Q: The target is a ribosomal protein eL8/eL30/eS12/Gadd45 domain-containing protein from Alicyclobacillaceae, possibly just one domain of it, and the binder is an antibody Fv.

Target: MYQRVKKQQRRTVGTSSTLRAIERDRISEVYIARDVDRHVLNPVIAICKEKGVKINWVDCQGALGAACGMKLATSTVGFLRDDV

Starting design: VH: EVQLVESGGGLVQPGGSLRLSCAASGFTINTYYMHWVRQAPGKGLEWVASILLRYGFTSYADSVKGRFTISADTSKNTAYLQMNSLRAEDTAVYYCARDRNSALVPRGDGTGMDYWGQGTLVTVSS VL: DIQMTQSPSSLSASVGDRVTITCRASQSVLNDLAWYQQKPGKAPKLLIYSATKLQSGVPSRFSGSRSGTDFTLTISSLQPEDFATYYCQQDFGDYTFGQGTKVEIK

Structure prediction before any mutation:
């Protein structure tokens, strides 16, 4: 799970940038950490369902942030589509 | 015709509060990102906050997190910026702006803020 | 954090000159870059969206281009009404403006 995130350089990191990219139809799939308050995740879940974006759940935001090479945790990572 | 009209600016003491309004007409704010952008006298543009009400999404510049709250009221087609714990460095003209893209229509090609209000001046001074 | 480095901070040019203003993003922002014109006492006006696309009602002498993380606004033949300050802005991450370029007409 985290190995795919480590290998993927064409991505968005963080809820804000990922939401915008989903809205713009640029995201093929997302990775969302389970250890985040549901009210933070609900907007991302809703737009993913509406746009048909696959959600991959991971255990914790600390490990997800580390998989992206970040010092800080992140709740959400989006993989950019190949054709963008 | 799309129009944005800001109001609520004025003179306020440091530590005070002020609420700005952005009345929108010609479109429904629910499905657009709405933005607040400020410009201190003689300075450049600085993004402050954004809201996409359809999904309940808000975001803030680090300089205002914890002090400012963006909100909207769809029944009045109006966005708001609640500004608390105001500081001298918050002195600026505050613009309301609409994102070019709507959340209801697929977007692959659009960024930018295509409609802006006239701005409302906030002065934070003793 | 995505930083936008805009250059030059100011320039002077004559009517008819070709003017070039650049922005560099600190990381890839795809084509999520806009250019704005602002005249004194007025709100900004969108000129270019998606790095290269001309906003409706904007004269064709304005154009935008991208090479990797470098973005350019070009005014092919400067007119007297083009005296203004120009800003780039990315919205791939948050919303970051460059510091602006003031264009003065000689």
């Amino acid at each position: 799970m985290y190995q795919r995130v480590k290998k993927q350089q064409r991505r968005t990191v963080g809820t804000s940038s990922t939401l915008r990219a989903i809205e713009r139809d640029r995201i093929s799939e997302v990775y969302i950490a389970r250890d985040v308050d549901r009210h933070v995740l609900n907007p991302v879940i809703a737009i993913c369902k509406e746009k048909g974006v696959k959600i991959n759940w991971v255990d914790c935001q600390g490990a997800l942030g580390a998989a992206c090479g970040m010092k800080l945790a992140t709740s959400t990572v989006g993989f950019l589509r190949d054709d963008v | 015709e799309v129009q944005l009209v800001e109001s609520g600016g004025g003179l306020v003491q440091p530590g005070g509060s002020l609420r700005l309004s952005c009345a929108a007409s010609g479109f429904t704010i629910n499905t657009y990102y709405m933005h607040w952008v400020r410009q201190a006298p003689g300075k450049g543009l600085e993004w402050v906050a954004s809201i996409l009400l359809r999904y309940g999404f808000t975001s803030y510049a680090d300089s205002v997190k914890g002090r400012f709250t963006i909100s909207a009221d769809t029944s009045k087609n109006t966005a708001y910026l609640q500004m608390n714990s105001l500081r001298a460095e918050d002195t600026a003209v505050y613009y309301c702006a609409r994102d070019r893209n709507s959340a209801l229509v697929p977007r692959g090609d659009g960024t930018g803020m295509d409609y802006w209000g006239q701005g409302t001046l906030v002065t934070v001074s003793s | 954090d995505i930083q936008m480095t805009q250059s030059p901070s100011s320039l002077s040019a004559s009517v008819g000159d070709r003017v070039t203003i650049t922005c560099r993003a600190s990381q890839s922002v795809l084509n999520d870059l806009a250019w704005y014109q602002q005249k004194p006492g007025k709100a900004p006006k969108l000129l270019i969206y998606s790095a290269t696309k001309l906003q409706s009602g904007v004269p064709s002498r304005f154009s935008g281009s991208r090479s990797g993380t470098d973005f350019t606004l070009t005014i092919s033949s400067l007119q007297p009404e083009d005296f203004a300050t120009y800003y780039c802005q990315q919205d791939f991450g948050d919303y970051t403006f460059g510091q602006g370029t003031k264009v003065e007409i000689k």

What does the site look like?

A: It is mostly helical. The target offers a basic cluster of Arg20, Arg24 and Arg26, acidic Glu23 and Glu50, and a hydrophobic patch of Leu19, Pro43, Ala46 and Ile47. Numbering is sequential along each chain, without an antibody scheme. All structures and outcomes here are predictions, with no measurements behind them.

Q: How does heavy-chain D99S with light-chain F92W/G93V fare?

A: Asp99 has no stable target contact, Phe92 rests on target Thr12, and the Gly93 backbone hydrogen-bonds to target Arg20. The variant ranks worse than the start and is dropped. It cannot be placed reliably on the target, so contacts offer no explanation.

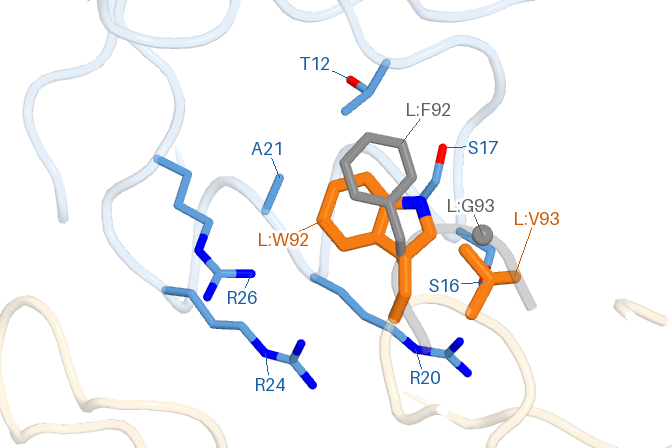
Light-chain F92W/G93V near target Thr12, Ser17 and Arg20, with old side chains gray, new ones orange and target residues blue. The close-ups each come from a single predicted structure, whose polar contacts are dashed; some don't hold up in repeat predictions, and the text doesn't count them.

Q: What about light-chain D32N/Y95F?

A: Asp32 forms salt bridges with target Arg24 and Arg26, while Tyr95 lies against target Arg20. This variant ranks far worse, so the start is retained. Its binding geometry is uncertain. Removing a negative charge beside the arginines is a plausible cause, though the tyrosine hydroxyl disappears too.

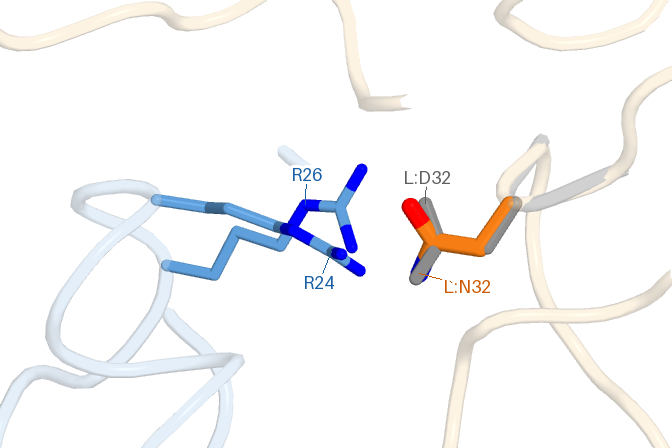
Light-chain D32N, overlaid on the earlier pose, beside target Arg24 and Arg26.

Q: What happens with heavy-chain A103S/G110N?

A: The Ala103 backbone hydrogen-bonds to target Glu23, and Gly110 grazes target Arg24. The pair comes out ahead in the prediction and becomes the best design so far. Ser103 and Asn110 only brush those same residues, so the contacts do not explain the gain.

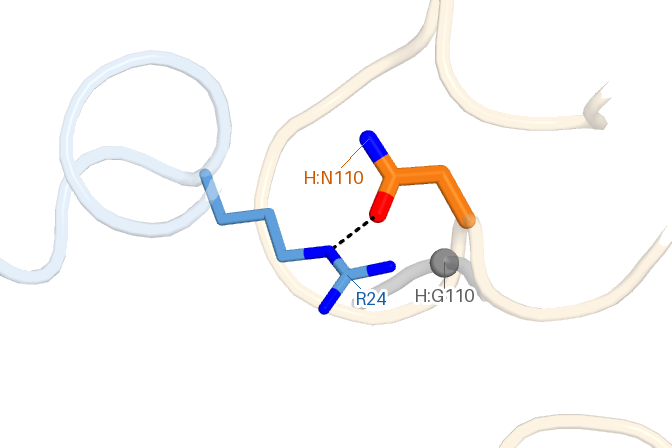
Heavy-chain G110N beside target Arg24.

Q: And light-chain D32E/Y95I on that design?

A: Asp32 pairs with target Arg24 and Arg26, and Tyr95 now both touches and hydrogen-bonds to target Arg20. The predicted effect is negative, and neither replacement is kept. Glu32 preserves the salt bridges, but Ile95 loses hold of the target, and light-chain Asp91 loses its backbone bond to Arg24. Those losses may outweigh gains such as a hydrogen bond from heavy-chain Thr111 to that arginine.

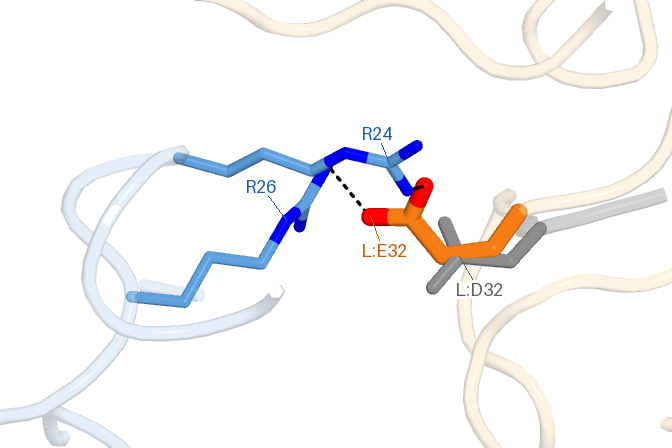
Light-chain D32E with target Arg24 and Arg26.

Q: What does heavy-chain F57L do?

A: Phe57 spreads across target Thr15, Ser16, Leu19 and Pro43. The variant is expected to be a weaker binder, so phenylalanine stays. Of those residues, leucine reaches only Leu19, and nearby heavy-chain Tyr55 slips off target Pro43 and Ala46. The broad ring probably covers this surface in a way the smaller side chain cannot.

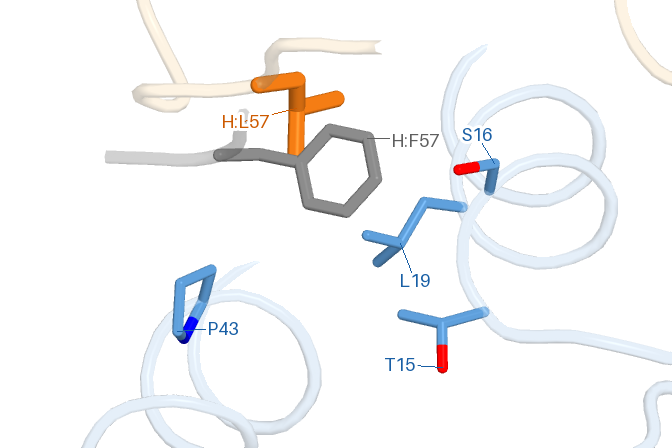
Heavy-chain F57L among target Thr15, Ser16, Leu19 and Pro43.

Q: How about heavy-chain D99G?

A: Asp99 still has no lasting contact with the target. Its replacement is predicted to boost binding and is carried forward. Gly99 makes no steady contact either, but heavy-chain Ser103 settles against target Glu23 while heavy-chain Tyr33 leaves target Arg20. The benefit is presumably indirect, perhaps through a change in loop shape.

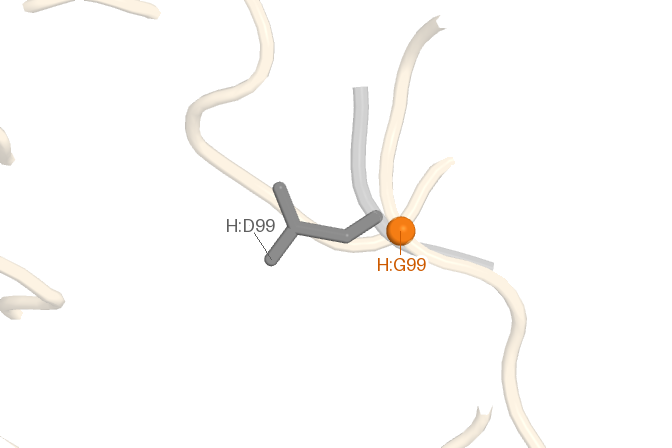
Heavy-chain D99G, with no target residue close enough to draw.

Q: What comes of heavy-chain S103A/V105L/N110G?

A: Ser103 sits against target Glu23, Val105 has no steady partner, and Asn110 now hydrogen-bonds to target Glu23 and Arg24. The variant comes out behind in the prediction and is set aside. Ala103 still meets Glu23 and Leu105 remains unengaged, but Gly110 only skims Arg24. Losing the amide, which can both donate and accept hydrogen bonds, is the likeliest cost, though it is not isolated.

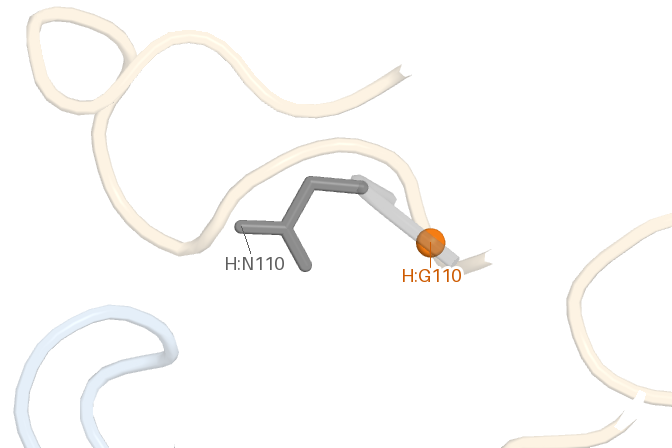
Heavy-chain N110G, with the old binder overlaid on the new pose and no target residue near enough to draw.

Q: And heavy-chain L52K?

A: Leu52 lightly touches target Leu19 and Glu23. The ranking is about the same, and leucine is retained. Lys52 forms a salt bridge with Glu23, and heavy-chain Tyr33 gains contacts, but heavy-chain Tyr55 and Ser103 lose some packing. These shifts, along with the cost of stripping water from a charge, may cancel out.

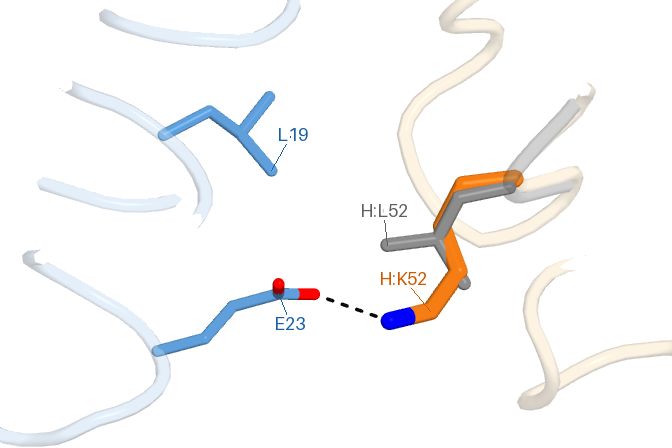
Heavy-chain L52K beside target Leu19 and Glu23.

Q: How does heavy-chain Y55L/V105S compare?

A: Tyr55 lies along target Pro43, Ala46, Ile47 and Glu50, hydrogen-bonding to the last, while Val105 has no stable contact. This variant ranks better and becomes the best design so far. Leu55 nestles against target Leu19 and Ile47, Ser105 stays unengaged, and heavy-chain Tyr33 gains a hydrogen bond to target Glu23. Leucine may fit the aliphatic part of the patch better, although Ser105 could contribute indirectly.

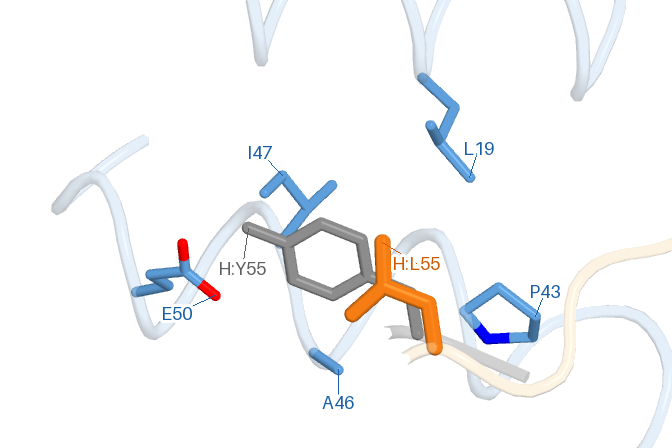
Heavy-chain Y55L with target Leu19, Pro43, Ala46, Ile47 and Glu50.

Q: What about heavy-chain N30Y/Y33W with light-chain G93N?

A: Asn30 has no steady partner, Tyr33 touches and hydrogen-bonds to target Glu23, and the Gly93 backbone bonds to target Arg20. The result is expected to be a stronger binder, and all three replacements are kept.

Trp33 spans target Leu19, Arg20 and Glu23 while preserving the hydrogen bond. Asn93 meets target Ser17, and Tyr30 stays unengaged. Target Arg20 also trades partners, gaining a salt bridge to light-chain Asp91 and a backbone bond with heavy-chain Asn110. A large indole ring with an NH donor plausibly suits this mixed surface, but the credit cannot be divided.

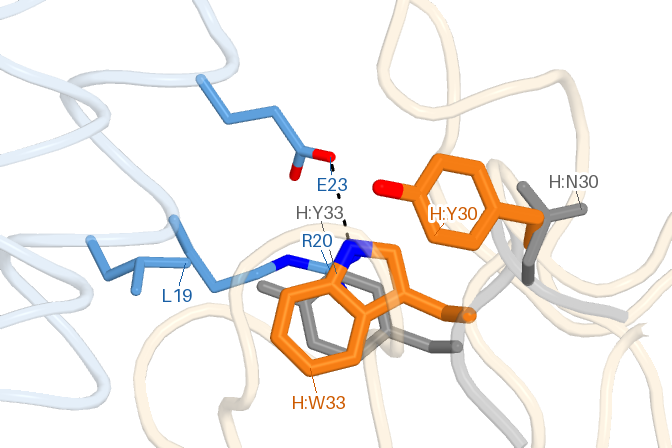
Heavy-chain N30Y/Y33W with target Leu19, Arg20 and Glu23.

Q: What follows from heavy-chain L55T with light-chain Y95R?

A: Leu55 contacts target Leu19 and Ile47, and Tyr95 now only grazes target Arg20. The variant falls far behind in the prediction and is dropped. Thr55 touches target Pro43 instead, and Arg95 puts a positive charge against Arg20. Lost hydrophobic packing and charge repulsion could both contribute.

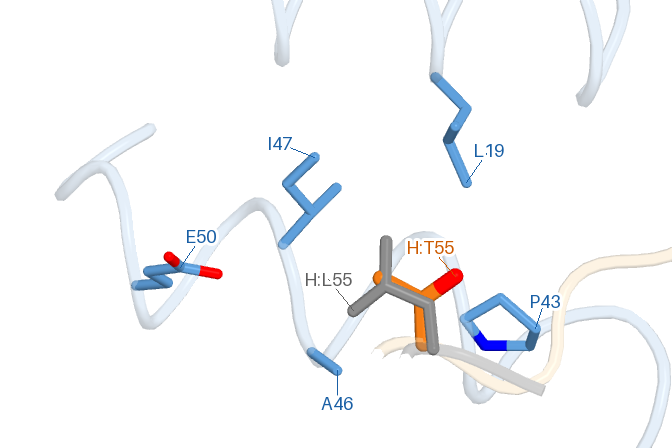
Heavy-chain L55T near target Leu19, Pro43 and Ile47.

Q: And heavy-chain R54Y/S59Q/S103Y?

A: Arg54 forms a salt bridge with target Glu50, Ser59 brushes target Ser16, and Ser103 rests on target Glu23. Together the replacements are predicted to diminish binding, and none is kept. Both tyrosines hydrogen-bond to Glu50, and Gln59 bonds to target Ser16 and Arg20. However, heavy-chain Trp33 loses its packing on Arg20 and Glu23, and heavy-chain Asn110 loses its backbone bond. The larger side chains may make their contacts at the expense of more valuable ones.

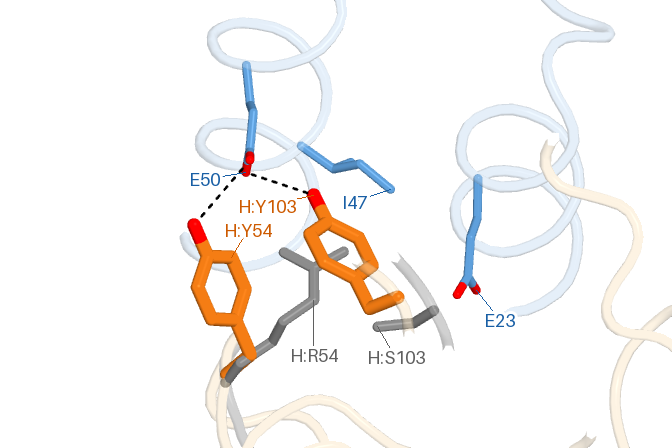
Heavy-chain R54Y/S103Y with target Glu23, Ile47 and Glu50.

Q: How does heavy-chain G56Y with light-chain D91G fare?

A: Gly56 skims target Pro43, while Asp91 forms salt bridges with target Arg20 and Arg24. The variant ranks worse and is discarded. Tyr56 adds little contact, and Gly91 retains only a backbone bond to Arg24. The missing carboxylate is the probable cause.

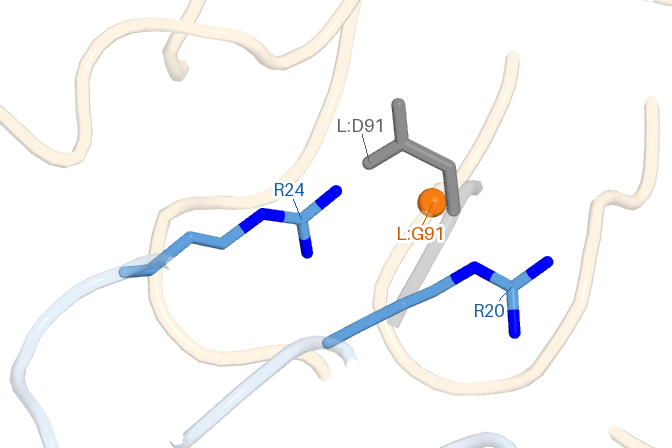
Light-chain D91G beside target Arg20 and Arg24.

Q: What does heavy-chain G56N/P106I do?

A: Gly56 and Pro106 only just reach target Pro43 and Asp25, respectively. The predicted effect is roughly neutral, so the best design so far stands. The new side chains make equally faint contact, suggesting that both positions are peripheral.

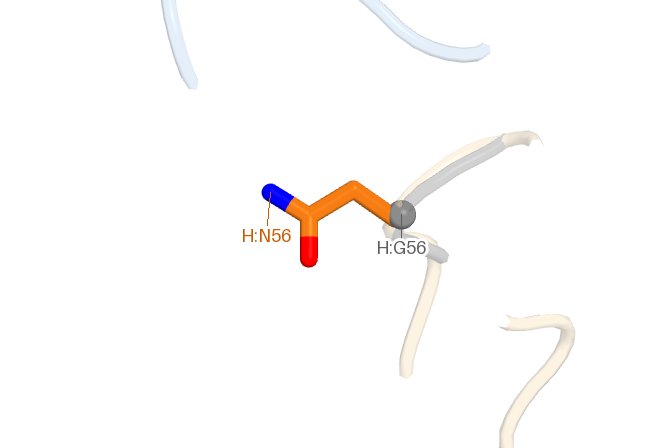
Heavy-chain G56N, with no target residue within drawing range.

Q: How about heavy-chain W33K with light-chain F92D?

A: Trp33 covers target Leu19, Arg20 and Glu23, and Phe92 leans on target Thr12. This variant is expected to be a much weaker binder and is not kept. No dependable pose emerges, but exchanging aromatic rings for charged groups plausibly removes important packing.

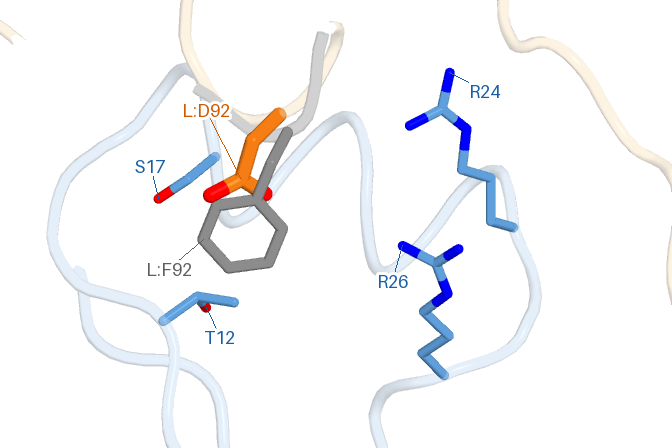
Light-chain F92D, overlaid on the earlier pose, near target Thr12, Ser17, Arg24 and Arg26.

Q: What happens with heavy-chain N110H and light-chain D91A?

A: Asn110 hydrogen-bonds to target Arg20, Glu23 and Arg24, and Asp91 pairs with both arginines. The predicted effect is strongly negative, so both residues stay. His110 merely rests against Glu23, and Ala91 keeps just the backbone bond to Arg24. Light-chain Asp94 picks up a salt bridge to Arg20, apparently too little to replace the polar network.

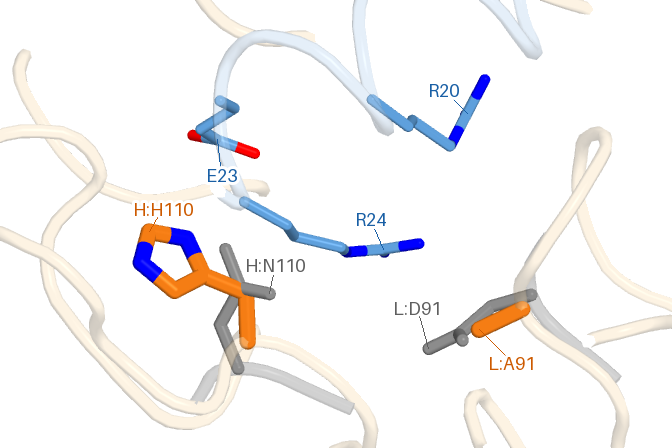
Heavy-chain N110H and light-chain D91A with target Arg20, Glu23 and Arg24.

Q: And heavy-chain R54N with light-chain D91Y?

A: Arg54 pairs with target Glu50, and Asp91 with target Arg20 and Arg24. The variant ranks far worse and is dropped. Its placement is unreliable, so the reason is tentative: it gives up charge pairing in separate parts of the site, and tyrosine may crowd the arginines.

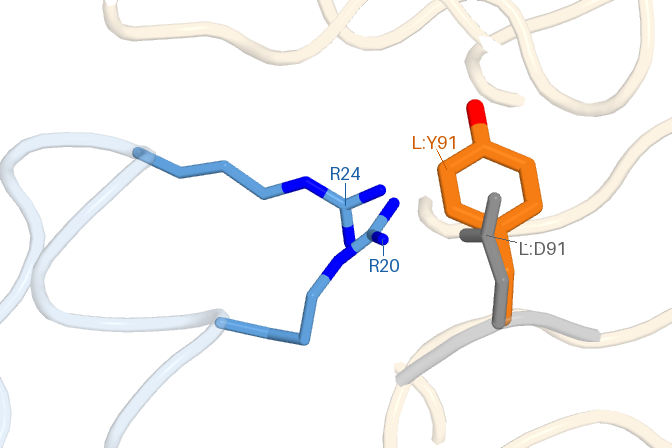
Light-chain D91Y, overlaid on the earlier pose, beside target Arg20 and Arg24.

Q: What does heavy-chain R54Y do alone?

A: Arg54 has its salt bridge to target Glu50. The variant comes out about level in the prediction, and arginine stays. Tyr54 hydrogen-bonds to the same glutamate, suggesting that a neutral donor can serve here. It also suggests that the earlier R54Y/S59Q/S103Y setback depends on the other replacements or on the combination.

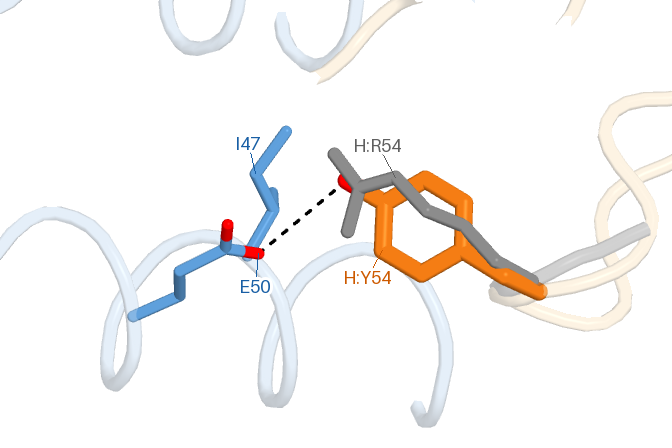
Heavy-chain R54Y near target Ile47 and Glu50.

Q: Which design is best overall?

A: The one carrying heavy-chain N30Y/Y33W/Y55L/D99G/A103S/V105S/G110N and light-chain G93N. It ranks far better than the start, and its interface is predicted with confidence.

Final design: VH: EVQLVESGGGLVQPGGSLRLSCAASGFTIYTYWMHWVRQAPGKGLEWVASILLRLGFTSYADSVKGRFTISADTSKNTAYLQMNSLRAEDTAVYYCARGRNSSLSPRGDNTGMDYWGQGTLVTVSS VL: DIQMTQSPSSLSASVGDRVTITCRASQSVLNDLAWYQQKPGKAPKLLIYSATKLQSGVPSRFSGSRSGTDFTLTISSLQPEDFATYYCQQDFNDYTFGQGTKVEIK

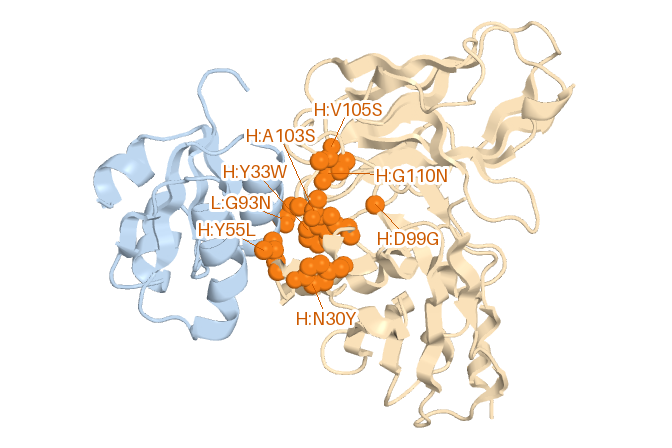
The final complex, with the target pale blue, the binder pale orange and side chains that differ from the start as orange spheres.

Q: What does this target want from a binder?

A: The predictions favor acidic side chains facing the target's arginines: light-chain Asp32 for Arg24 and Arg26, and light-chain Asp91 for Arg20 and Arg24. Heavy-chain Asn110 extends that polar network to target Glu23. Around target Leu19 they favor hydrophobic cover from heavy-chain Trp33, Leu55 and Phe57, while light-chain Phe92 covers target Thr12. Heavy-chain position 54 accepts arginine or tyrosine as a donor to target Glu50, and heavy-chain Gly99 seems to help indirectly.

They disfavor removing those light-chain acids, placing a positive charge beside target Arg20, shrinking heavy-chain Phe57, making the packing residues polar or charged, and adding bulk that displaces existing contacts. Most of these preferences are inferred from combined replacements, with heavy-chain Phe57, Gly99 and the tolerance at position 54 supported individually.